Sequence replacements in a minibinder against the Fe2+/Zn2+ uptake regulation protein

The target was the Fe2+/Zn2+ uptake regulation protein from Pseudomonadota.

Target sequence: MSLTVHQQRVWSLLQQAEGPMSAYALLEHLRTDGFNAPTQVYRALEKLARQGLVHRLESLNAYVACREDGCDAGDFKAYAICDHCGRVEESARADLGRDLRQWMDGQDFKLQRPVIELHGICRGCDPDRQGQD

Starting binder sequence: SDKRRELERMFAELMELKREANRRVNRLMAEVGSLGEEEKDRLFERIMEIQKDYFEAKAEFMRAMAQ

Backbone model:
Amino acid sequence: MSLTVHQQRVWSLLQQAEGPMSAYALLEHLRTDGFNAPTQVYRALEKLARQGLVHRLESLNAYVACREDGCDAGDFKAYAICDHCGRVEESARADLGRDLRQWMDGQDFKLQRPVIELHGICRGCDPDRQGQD
Amino acid sequence: SDKRRELERMFAELMELKREANRRVNRLMAEVGSLGEEEKDRLFERIMEIQKDYFEAKAEFMRAMAQ
């Protein structure tokens, strides 16, 4: 797998980021690396996403780098998003993926692309861990 | 208080702007795969402006919160 210099820069920035980054934020950070236009960022993101290296969070329209095993379409991954601080944690449950596929097969529907984004409050942002306030 | 009511109004407006911006960006992103290269460039510019508008509004709200 070979990445261009621009693709590598976008991927590196996302790997170092403390949370998801919008294409707007990526462009602002990458101007010194020769990025001048939105299309340069979006085309890099398209390539990286096709290769399973980054993921677009549809609820935020922002991007995260995938964990060490990548964003493989074969595994169901859920993204837990803290609405307070923006931290995102990726979680994979093979049994959940099998159950969802089996359920959809029973409905005569071929599940190709799940989108599982969970919005809540992380432990660090929950002042007394009393749940919803 | 008048400041609390103002901040609540600004927050509600920000959340509505966020939902609308997200809906618009997601719709546009779904169209990207079917577009020619020059049309993609125009679409990406439009998407970037939507996101810029939201983040500028968010920054304005955060400044009002901090006083």
């Amino acid at each position: 797998m070979s990445l261009t210099v621009h693709q590598q820069r976008v991927w590196s920035l996302l790997q170092q980021a403390e949370g998801p980054m919008s294409a707007y934020a990526l462009l602002e950070h990458l101007r010194t690396d020769g990025f001048n236009a939105p299309t340069q960022v979006y085309r890099a993101l398209e390539k990286l996403a096709r290769q399973g290296l980054v993921h677009r969070l549809e609820s935020l329209n922002a991007y995260v780098a995938c964990r060490e095993d990548g964003c493989d379409a074969g595994d169901f991954k859920a993204y837990a998003i803290c609405d307070h601080c923006g931290r995102v944690e990726e979680s994979a449950r093979a049994d959940l993926g099998r159950d969802l596929r089996q359920w959809m097969d029973g409905q005569d529907f071929k599940l190709q692309r799940p989108v599982i984004e969970l919005h809540g409050i992380c432990r660090g942002c929950d002042p007394d861990r009393q749940g919803q306030d | 208080s008048d400041k609390r009511r103002e901040l609540e109004r600004m927050f509600a407006e920000l959340m509505e702007l966020k939902r609308e911006a997200n809906r618009r960006v997601n719709r546009l992103m779904a169209e990207v795969g079917s577009l020619g290269e020059e049309e993609k460039d125009r679409l990406f510019e439009r998407i970037m402006e939507i996101q810029k508008d939201y983040f500028e509004a968010k920054a304005e709200f955060m400044r009002a919160m901090a006083q």

All structures and effects on binding were predicted by computation, and none was measured.

Trial 1. M29->I + V32->Y + E37->D was predicted to weaken binding greatly. In the parent sequence, at this point the starting design, M29 on the first helix lay against target R56, V32 grazed target E46, and E37 on the second helix held target R43 through a salt bridge and a backbone hydrogen bond. The variant could not be placed reliably on the target, so its contacts were unknown. A branched isoleucine, a bulky tyrosine or a shorter acid could each have spoiled the fit.

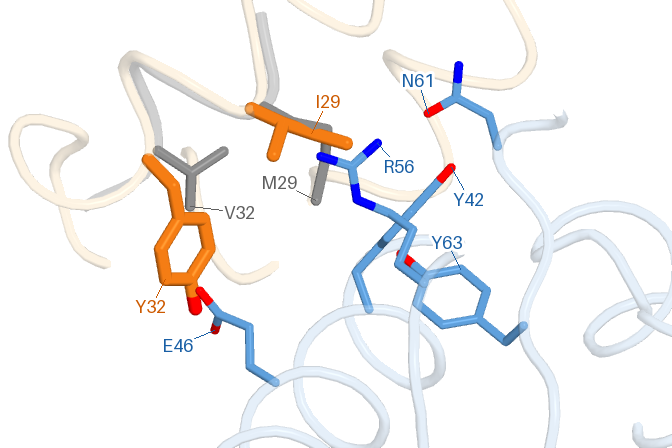
M29->I and V32->Y overlaid on the parent pose near target Y42, E46, R56, N61 and Y63, with old side chains in gray, new ones in orange and target residues in blue. In every panel, a dashed line is a polar contact in that particular model; the text goes by what most predictions agree on, which may be fewer bonds.

Trial 2. In terms of modelled binding, V25->H made the binder far inferior to the parent sequence. Binder V25, on the first helix, had rested against target N61, and with histidine there no credible binding mode emerged. A compact nonpolar side chain apparently suited this site better than a larger, polar ring.

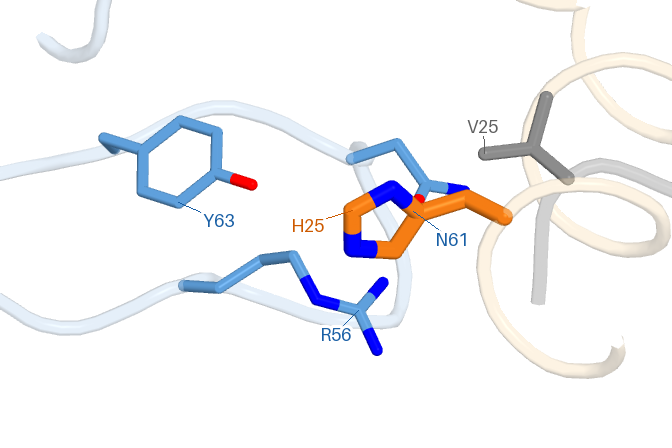
V25->H overlaid on the parent pose, with target R56, N61 and Y63.

Trial 3. The D41->S + E45->M + I47->M variant was assessed next, and its predicted binding was much weaker than that of the parent sequence. On the binder's second helix, D41 had formed a hydrogen bond to target T39 and a salt bridge with target R43, E45 had leaned on target P38, and I47 had just reached target Y42. The variant's position was uncertain. Serine cannot form a salt bridge, which offered a plausible cause, although this replacement was not tested alone.

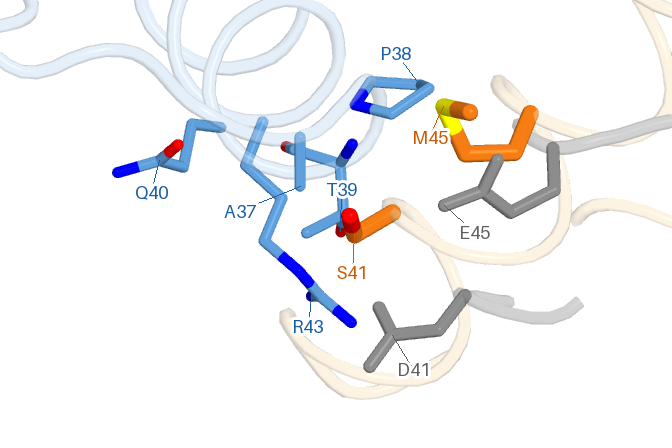
D41->S and E45->M overlaid on the parent pose, with target A37, P38, T39, Q40 and R43.

Trial 4. Relative to the parent sequence, K40->L + F44->Q + F55->S made the computed interaction with the target far weaker. Along the binder's second helix, K40 had sat near target R43, F44 had covered target T39 and Y42, and F55 had met target S22 and Y24. No dependable complex was obtained. Exchanging two aromatic rings for smaller polar groups probably removed useful packing surface, and the leucine may also have contributed.

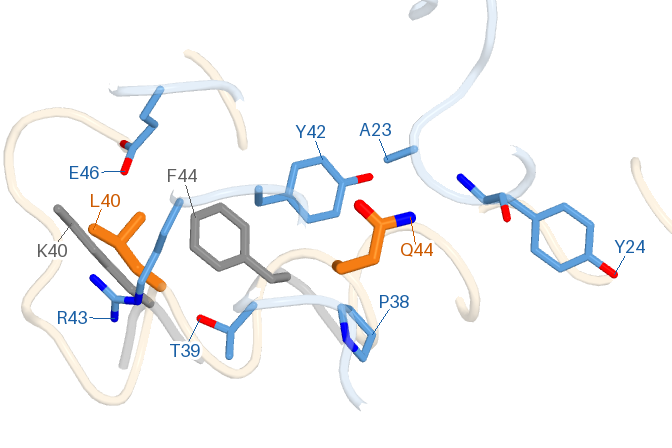
F44->Q and K40->L overlaid on the parent pose, with target A23, Y24, P38, T39, Y42, R43 and E46.

Trial 5. What N22->R did to predicted binding was weaken it. Binder N22, on the first helix, had formed hydrogen bonds to target N61 and the backbone of target E58. Arginine instead lay against target S59, and the hydrogen bond from binder N26 to target N61 also disappeared. The long side chain seemed unable to reproduce the close polar contacts of the short amide.

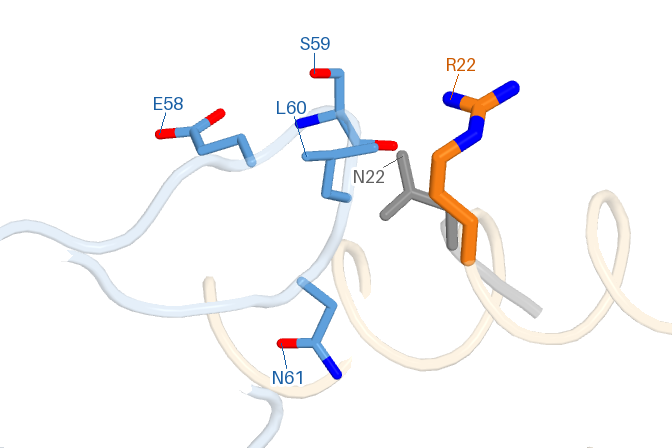
N22->R with target E58, S59, L60 and N61.

Trial 6. For binding the target, N26->D + V32->K + E37->D was expected to leave the binder far inferior to the parent sequence. Binder N26, on the first helix, had formed hydrogen bonds with target R56, N61 and the E58 backbone. The variant had no well-defined placement. Aspartate lacks the amide's hydrogen-bond donor, which may have mattered, but the new charge at binder position 32 and the shortened partner for target R43 were also possible causes.

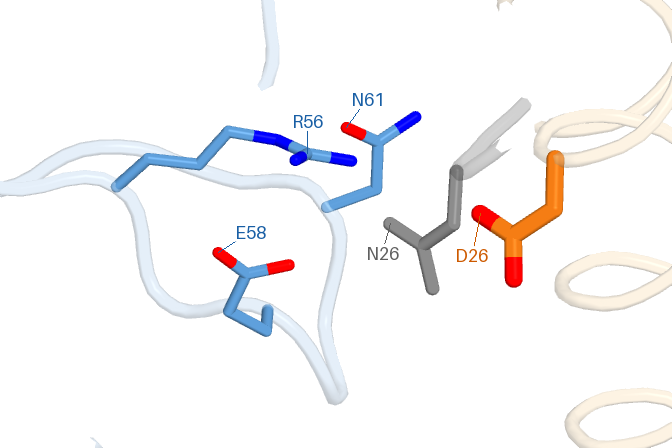
N26->D with target R56, E58 and N61.

Trial 7. The variant assessed here was M29->A, and its computed binding was far weaker than that of the parent sequence. Binder M29 had lain against target R56, and cutting it back to a methyl group left the binding mode unresolved. The long, flexible methionine probably supplied packing against the arginine that alanine was too short to provide.

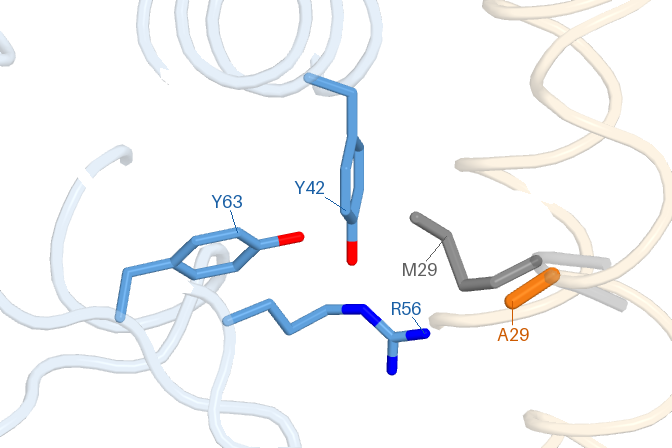
M29->A overlaid on the parent pose, with target Y42, R56 and Y63.

Trial 8. Compared with the parent sequence, N26->F + V32->L + F55->Q made the predicted interaction much weaker. No trustworthy contacts could be read from the model. Phenylalanine could not have kept the side-chain hydrogen bonds of binder N26, glutamine removed the ring that had met target S22 and Y24, and leucine added bulk near target E46. The share of each in the loss was unknown.

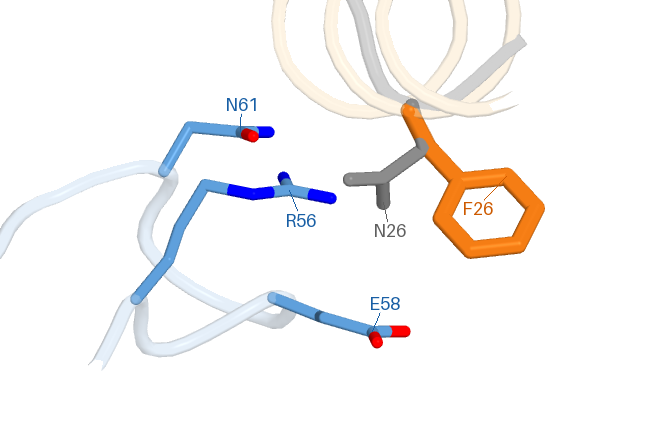
N26->F overlaid on the parent pose, with target R56, E58 and N61.

Trial 9. The modelled effect of K18->Q on binding was to weaken it. Binder K18, on the first helix, had only brushed target L60, and glutamine made no persistent contact. Farther along the helix, binder N22, V25 and N26 all lost contacts with target N61, while N26 came to rest on target E58. The cost may therefore have arisen indirectly, through a shift in how this helix sat.

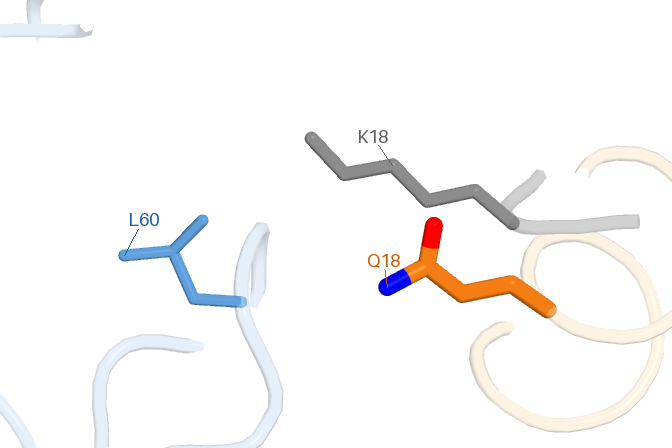
K18->Q with target L60.

Trial 10. In terms of predicted binding, E37->N left the binder on par with the parent sequence, and it was not retained. Asparagine kept the backbone hydrogen bond to target R43 and exchanged the salt bridge for a further hydrogen bond and packing against the same arginine. These neutral contacts apparently compensated for the missing charge.

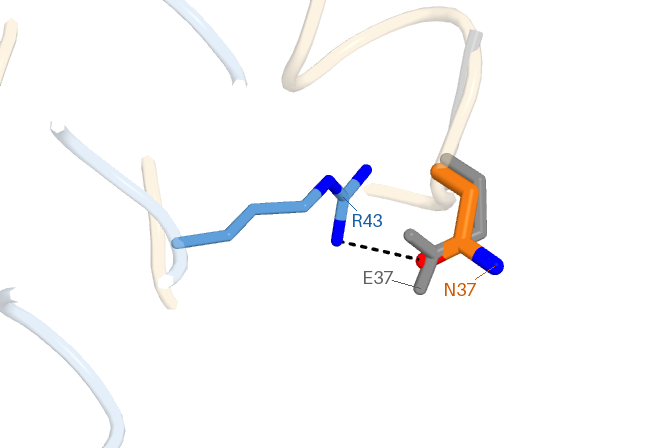
E37->N with target R43.

Trial 11. Assessment of K18->A + V32->F + F44->L gave computed binding far weaker than that of the parent sequence. Binder K18 and V32 had been marginal at the interface, whereas F44 had covered target T39 and Y42. The variant could not be positioned with confidence. Leucine may have been a poor substitute for the flat ring, but its effect was inseparable from those of the two first-helix replacements.

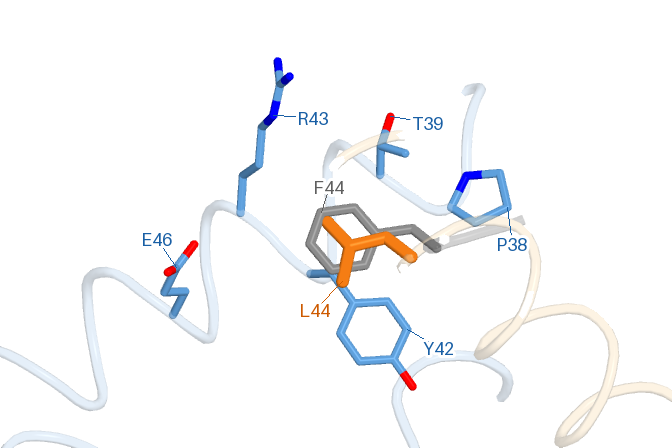
F44->L with target P38, T39, Y42, R43 and E46.

Trial 12. Relative to the parent sequence, K40->L made the modelled interaction weaker. Binder K40 had placed a positive charge near target R43, so its removal might have relieved repulsion. Leucine, however, scarcely reached that arginine, and binder N26 lost its hydrogen bond to target N61. The local contacts did not explain the decline.

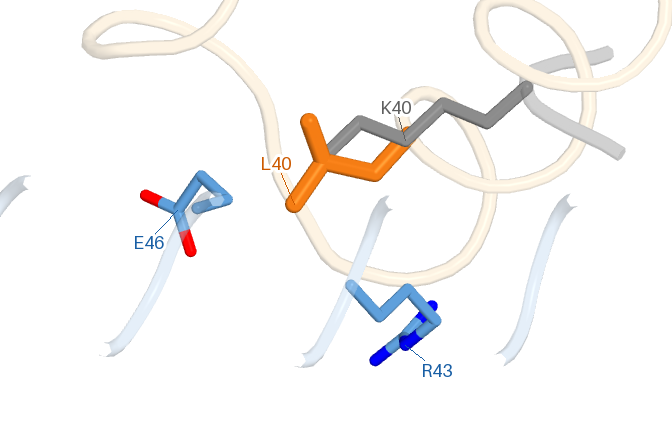
K40->L with target R43 and E46.

Trial 13. What F44->Y did to predicted binding was strengthen it, and this variant became the parent sequence. Phenylalanine had contacted target T39 and Y42, whereas tyrosine in this model contacted only target Y42. The replacement preserved the aromatic ring and added a hydroxyl near a polar part of the target, a reasonable chemical match, but no new contact accounted for the gain.

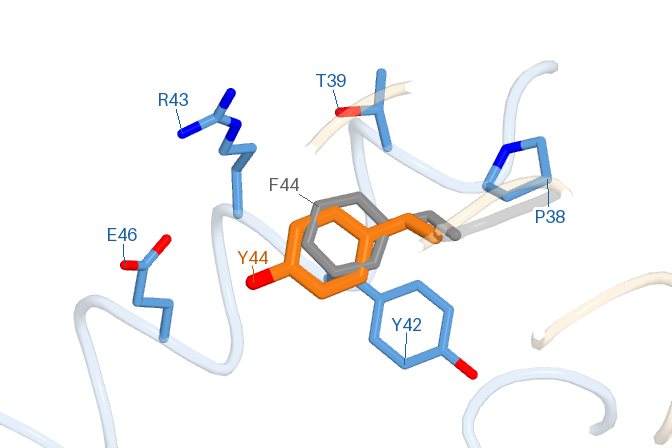
F44->Y with target P38, T39, Y42, R43 and E46.

Trial 14. In computed binding to the target, N22->A made the binder inferior to the new parent sequence. In that parent, binder N22 had formed hydrogen bonds with target N61 and the backbone of target S59. Alanine only skimmed target E58 and S59, and the bond between binder N26 and target N61 was again lost. As with arginine at this position, removal of the amide's hydrogen bonds was the likely cost.

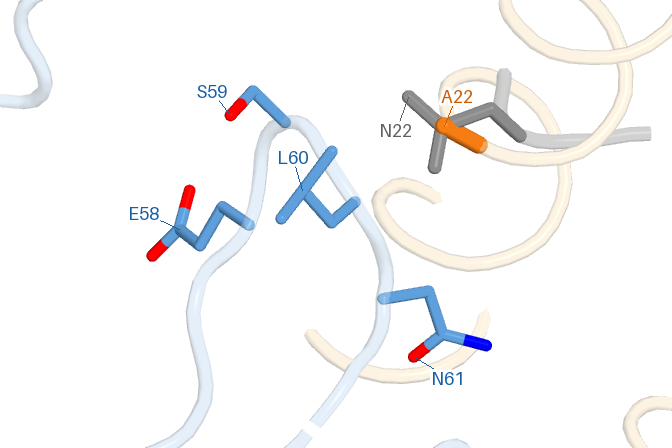
N22->A with target E58, S59, L60 and N61.

Trial 15. The next variant assessed was V25->H + M29->Y + Y44->W, whose predicted binding was much weaker than that of the parent sequence. The three original residues had rested on target N61, R56 and Y42, respectively, and enlarging them all left no reliable arrangement of the complex. V25->H had been very damaging alone and might have sufficed, so little could be concluded about the other two replacements.

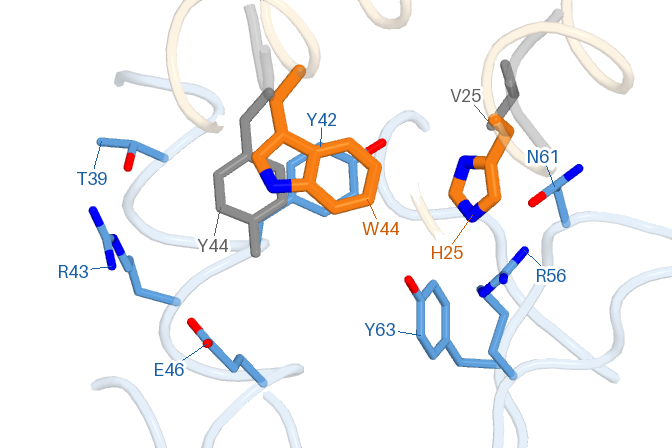
Y44->W and V25->H overlaid on the parent pose, with target T39, Y42, R43, E46, R56, N61 and Y63.

Trial 16. Relative to the parent sequence, K18->R + N22->A + I47->M made the predicted interaction stronger, and all three replacements were carried forward. Binder K18 had lacked a stable contact in this parent, but arginine lay against target L60, formed a salt bridge with target D83 and hydrogen-bonded to target H119. Binder A22 gave up the asparagine's hydrogen bonds and settled on target S59, while M47 engaged target Y42, which isoleucine had only grazed. Binder Q51 gained a bond to the backbone of target Y24, and binder N26 lost its bond to target N61. Because N22->A alone had been unfavorable, the gain probably came from arginine's reach and multiple hydrogen-bond donors, methionine's flexible packing, or both.

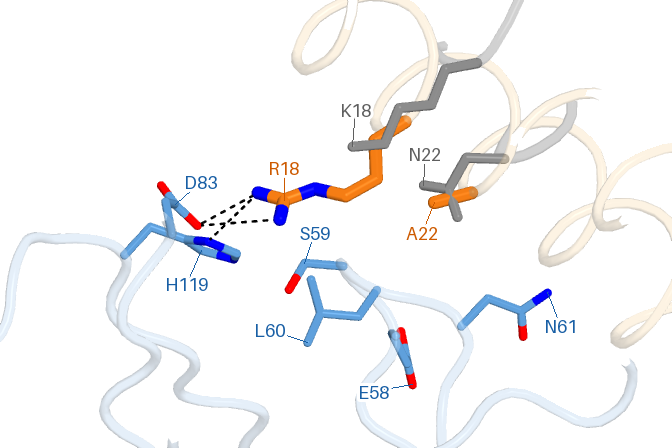
N22->A and K18->R with target E58, S59, L60, N61, D83 and H119.

Trial 17. The computed effect of Q51->S was to strengthen binding, and it was added to the parent sequence. Binder Q51, on the second helix, had hydrogen-bonded to target Y42 and the backbones of target Y24 and N61. Of these bonds serine kept only that to Y24, and it added one to target S22. Binder F55 gained contact with target A25, while binder F11 left target H84 and binder N26 lost its bond to the target E58 backbone. The smaller side chain may have let the second helix sit more closely against target residues 22 to 25.

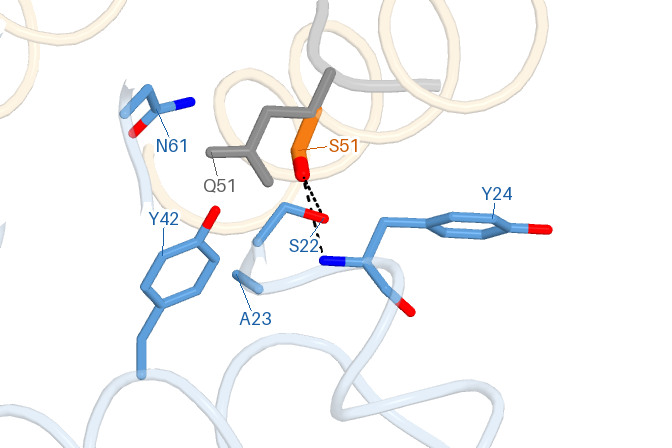
Q51->S with target S22, A23, Y24, Y42 and N61.

Trial 18. In terms of expected binding, L35->A left the binder on par with the parent sequence, and it was not adopted. Position 35 lay in the loop between the binder's helices, where neither residue made lasting contact with the target. Binder F55 lost its contact with target A25 without evident cost, suggesting that this contact was dispensable.

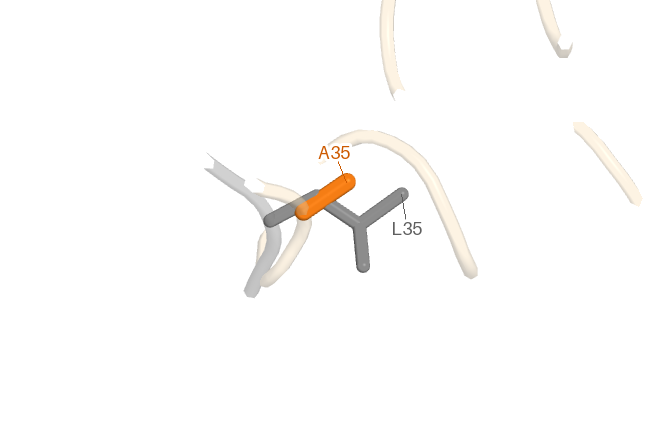
L35->A, with no target residue near enough to be drawn.

Trial 19. The E45->D variant was assessed, and its predicted binding was about equal to that of the parent sequence, which was kept. Binder E45 had leaned on target P38, which the shorter aspartate hardly reached. That packing apparently contributed little.

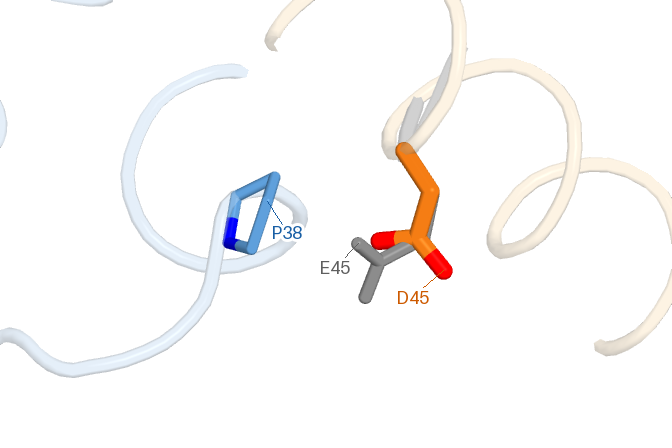
E45->D with target P38.

The best design overall was that of trial 17, carrying K18->R + N22->A + F44->Y + I47->M + Q51->S. Its predicted binding was far better than that of the starting design, and its interface was modelled with confidence.

Final binder sequence: SDKRRELERMFAELMELRREAARRVNRLMAEVGSLGEEEKDRLYERMMEISKDYFEAKAEFMRAMAQ

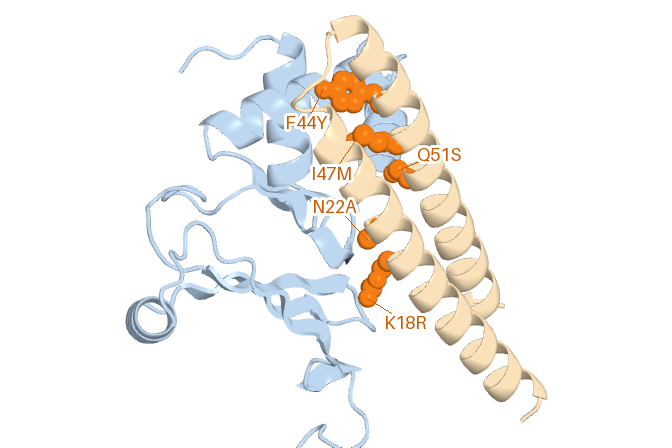
The whole final complex, with the target in pale blue, the binder in pale orange and the side chains that differ from the start as orange spheres.

On the binder's first helix, the predictions favored a compact valine at position 25 against target N61 and a long methionine at 29 against target R56. Binder N26 also hydrogen-bonded to that arginine, although it was never replaced alone. The best design had arginine at binder position 18, reaching target L60, D83 and H119. Alanine at binder position 22 was accepted only together with R18 and M47, and asparagine was otherwise preferred there.

On the second helix, the predictions favored tyrosine at position 44, which in the final model lay against target T39, Y42 and R43 and hydrogen-bonded to target E46, and a small polar serine at 51 beside target S22 and Y24. Hydrophobic packing came from binder M47 on target Y42, binder F55 on target Y24 and A25, and the unvaried binder M48 across target A23, Y24, L27, P38 and Y42. The binder acids E37 and D41 paired with target R43, although asparagine served about as well at 37. Binder positions 35 and 45 tolerated the shorter side chains tried.

The predictions argued most strongly against histidine at binder position 25 and alanine at 29, and also against glutamine at 18, arginine at 22 and leucine at 40. Every combination that removed binder N26, D41 or the aromatic ring at 44 or 55 was predicted to bind far more weakly, which favored preserving these features even though their individual contributions were not isolated.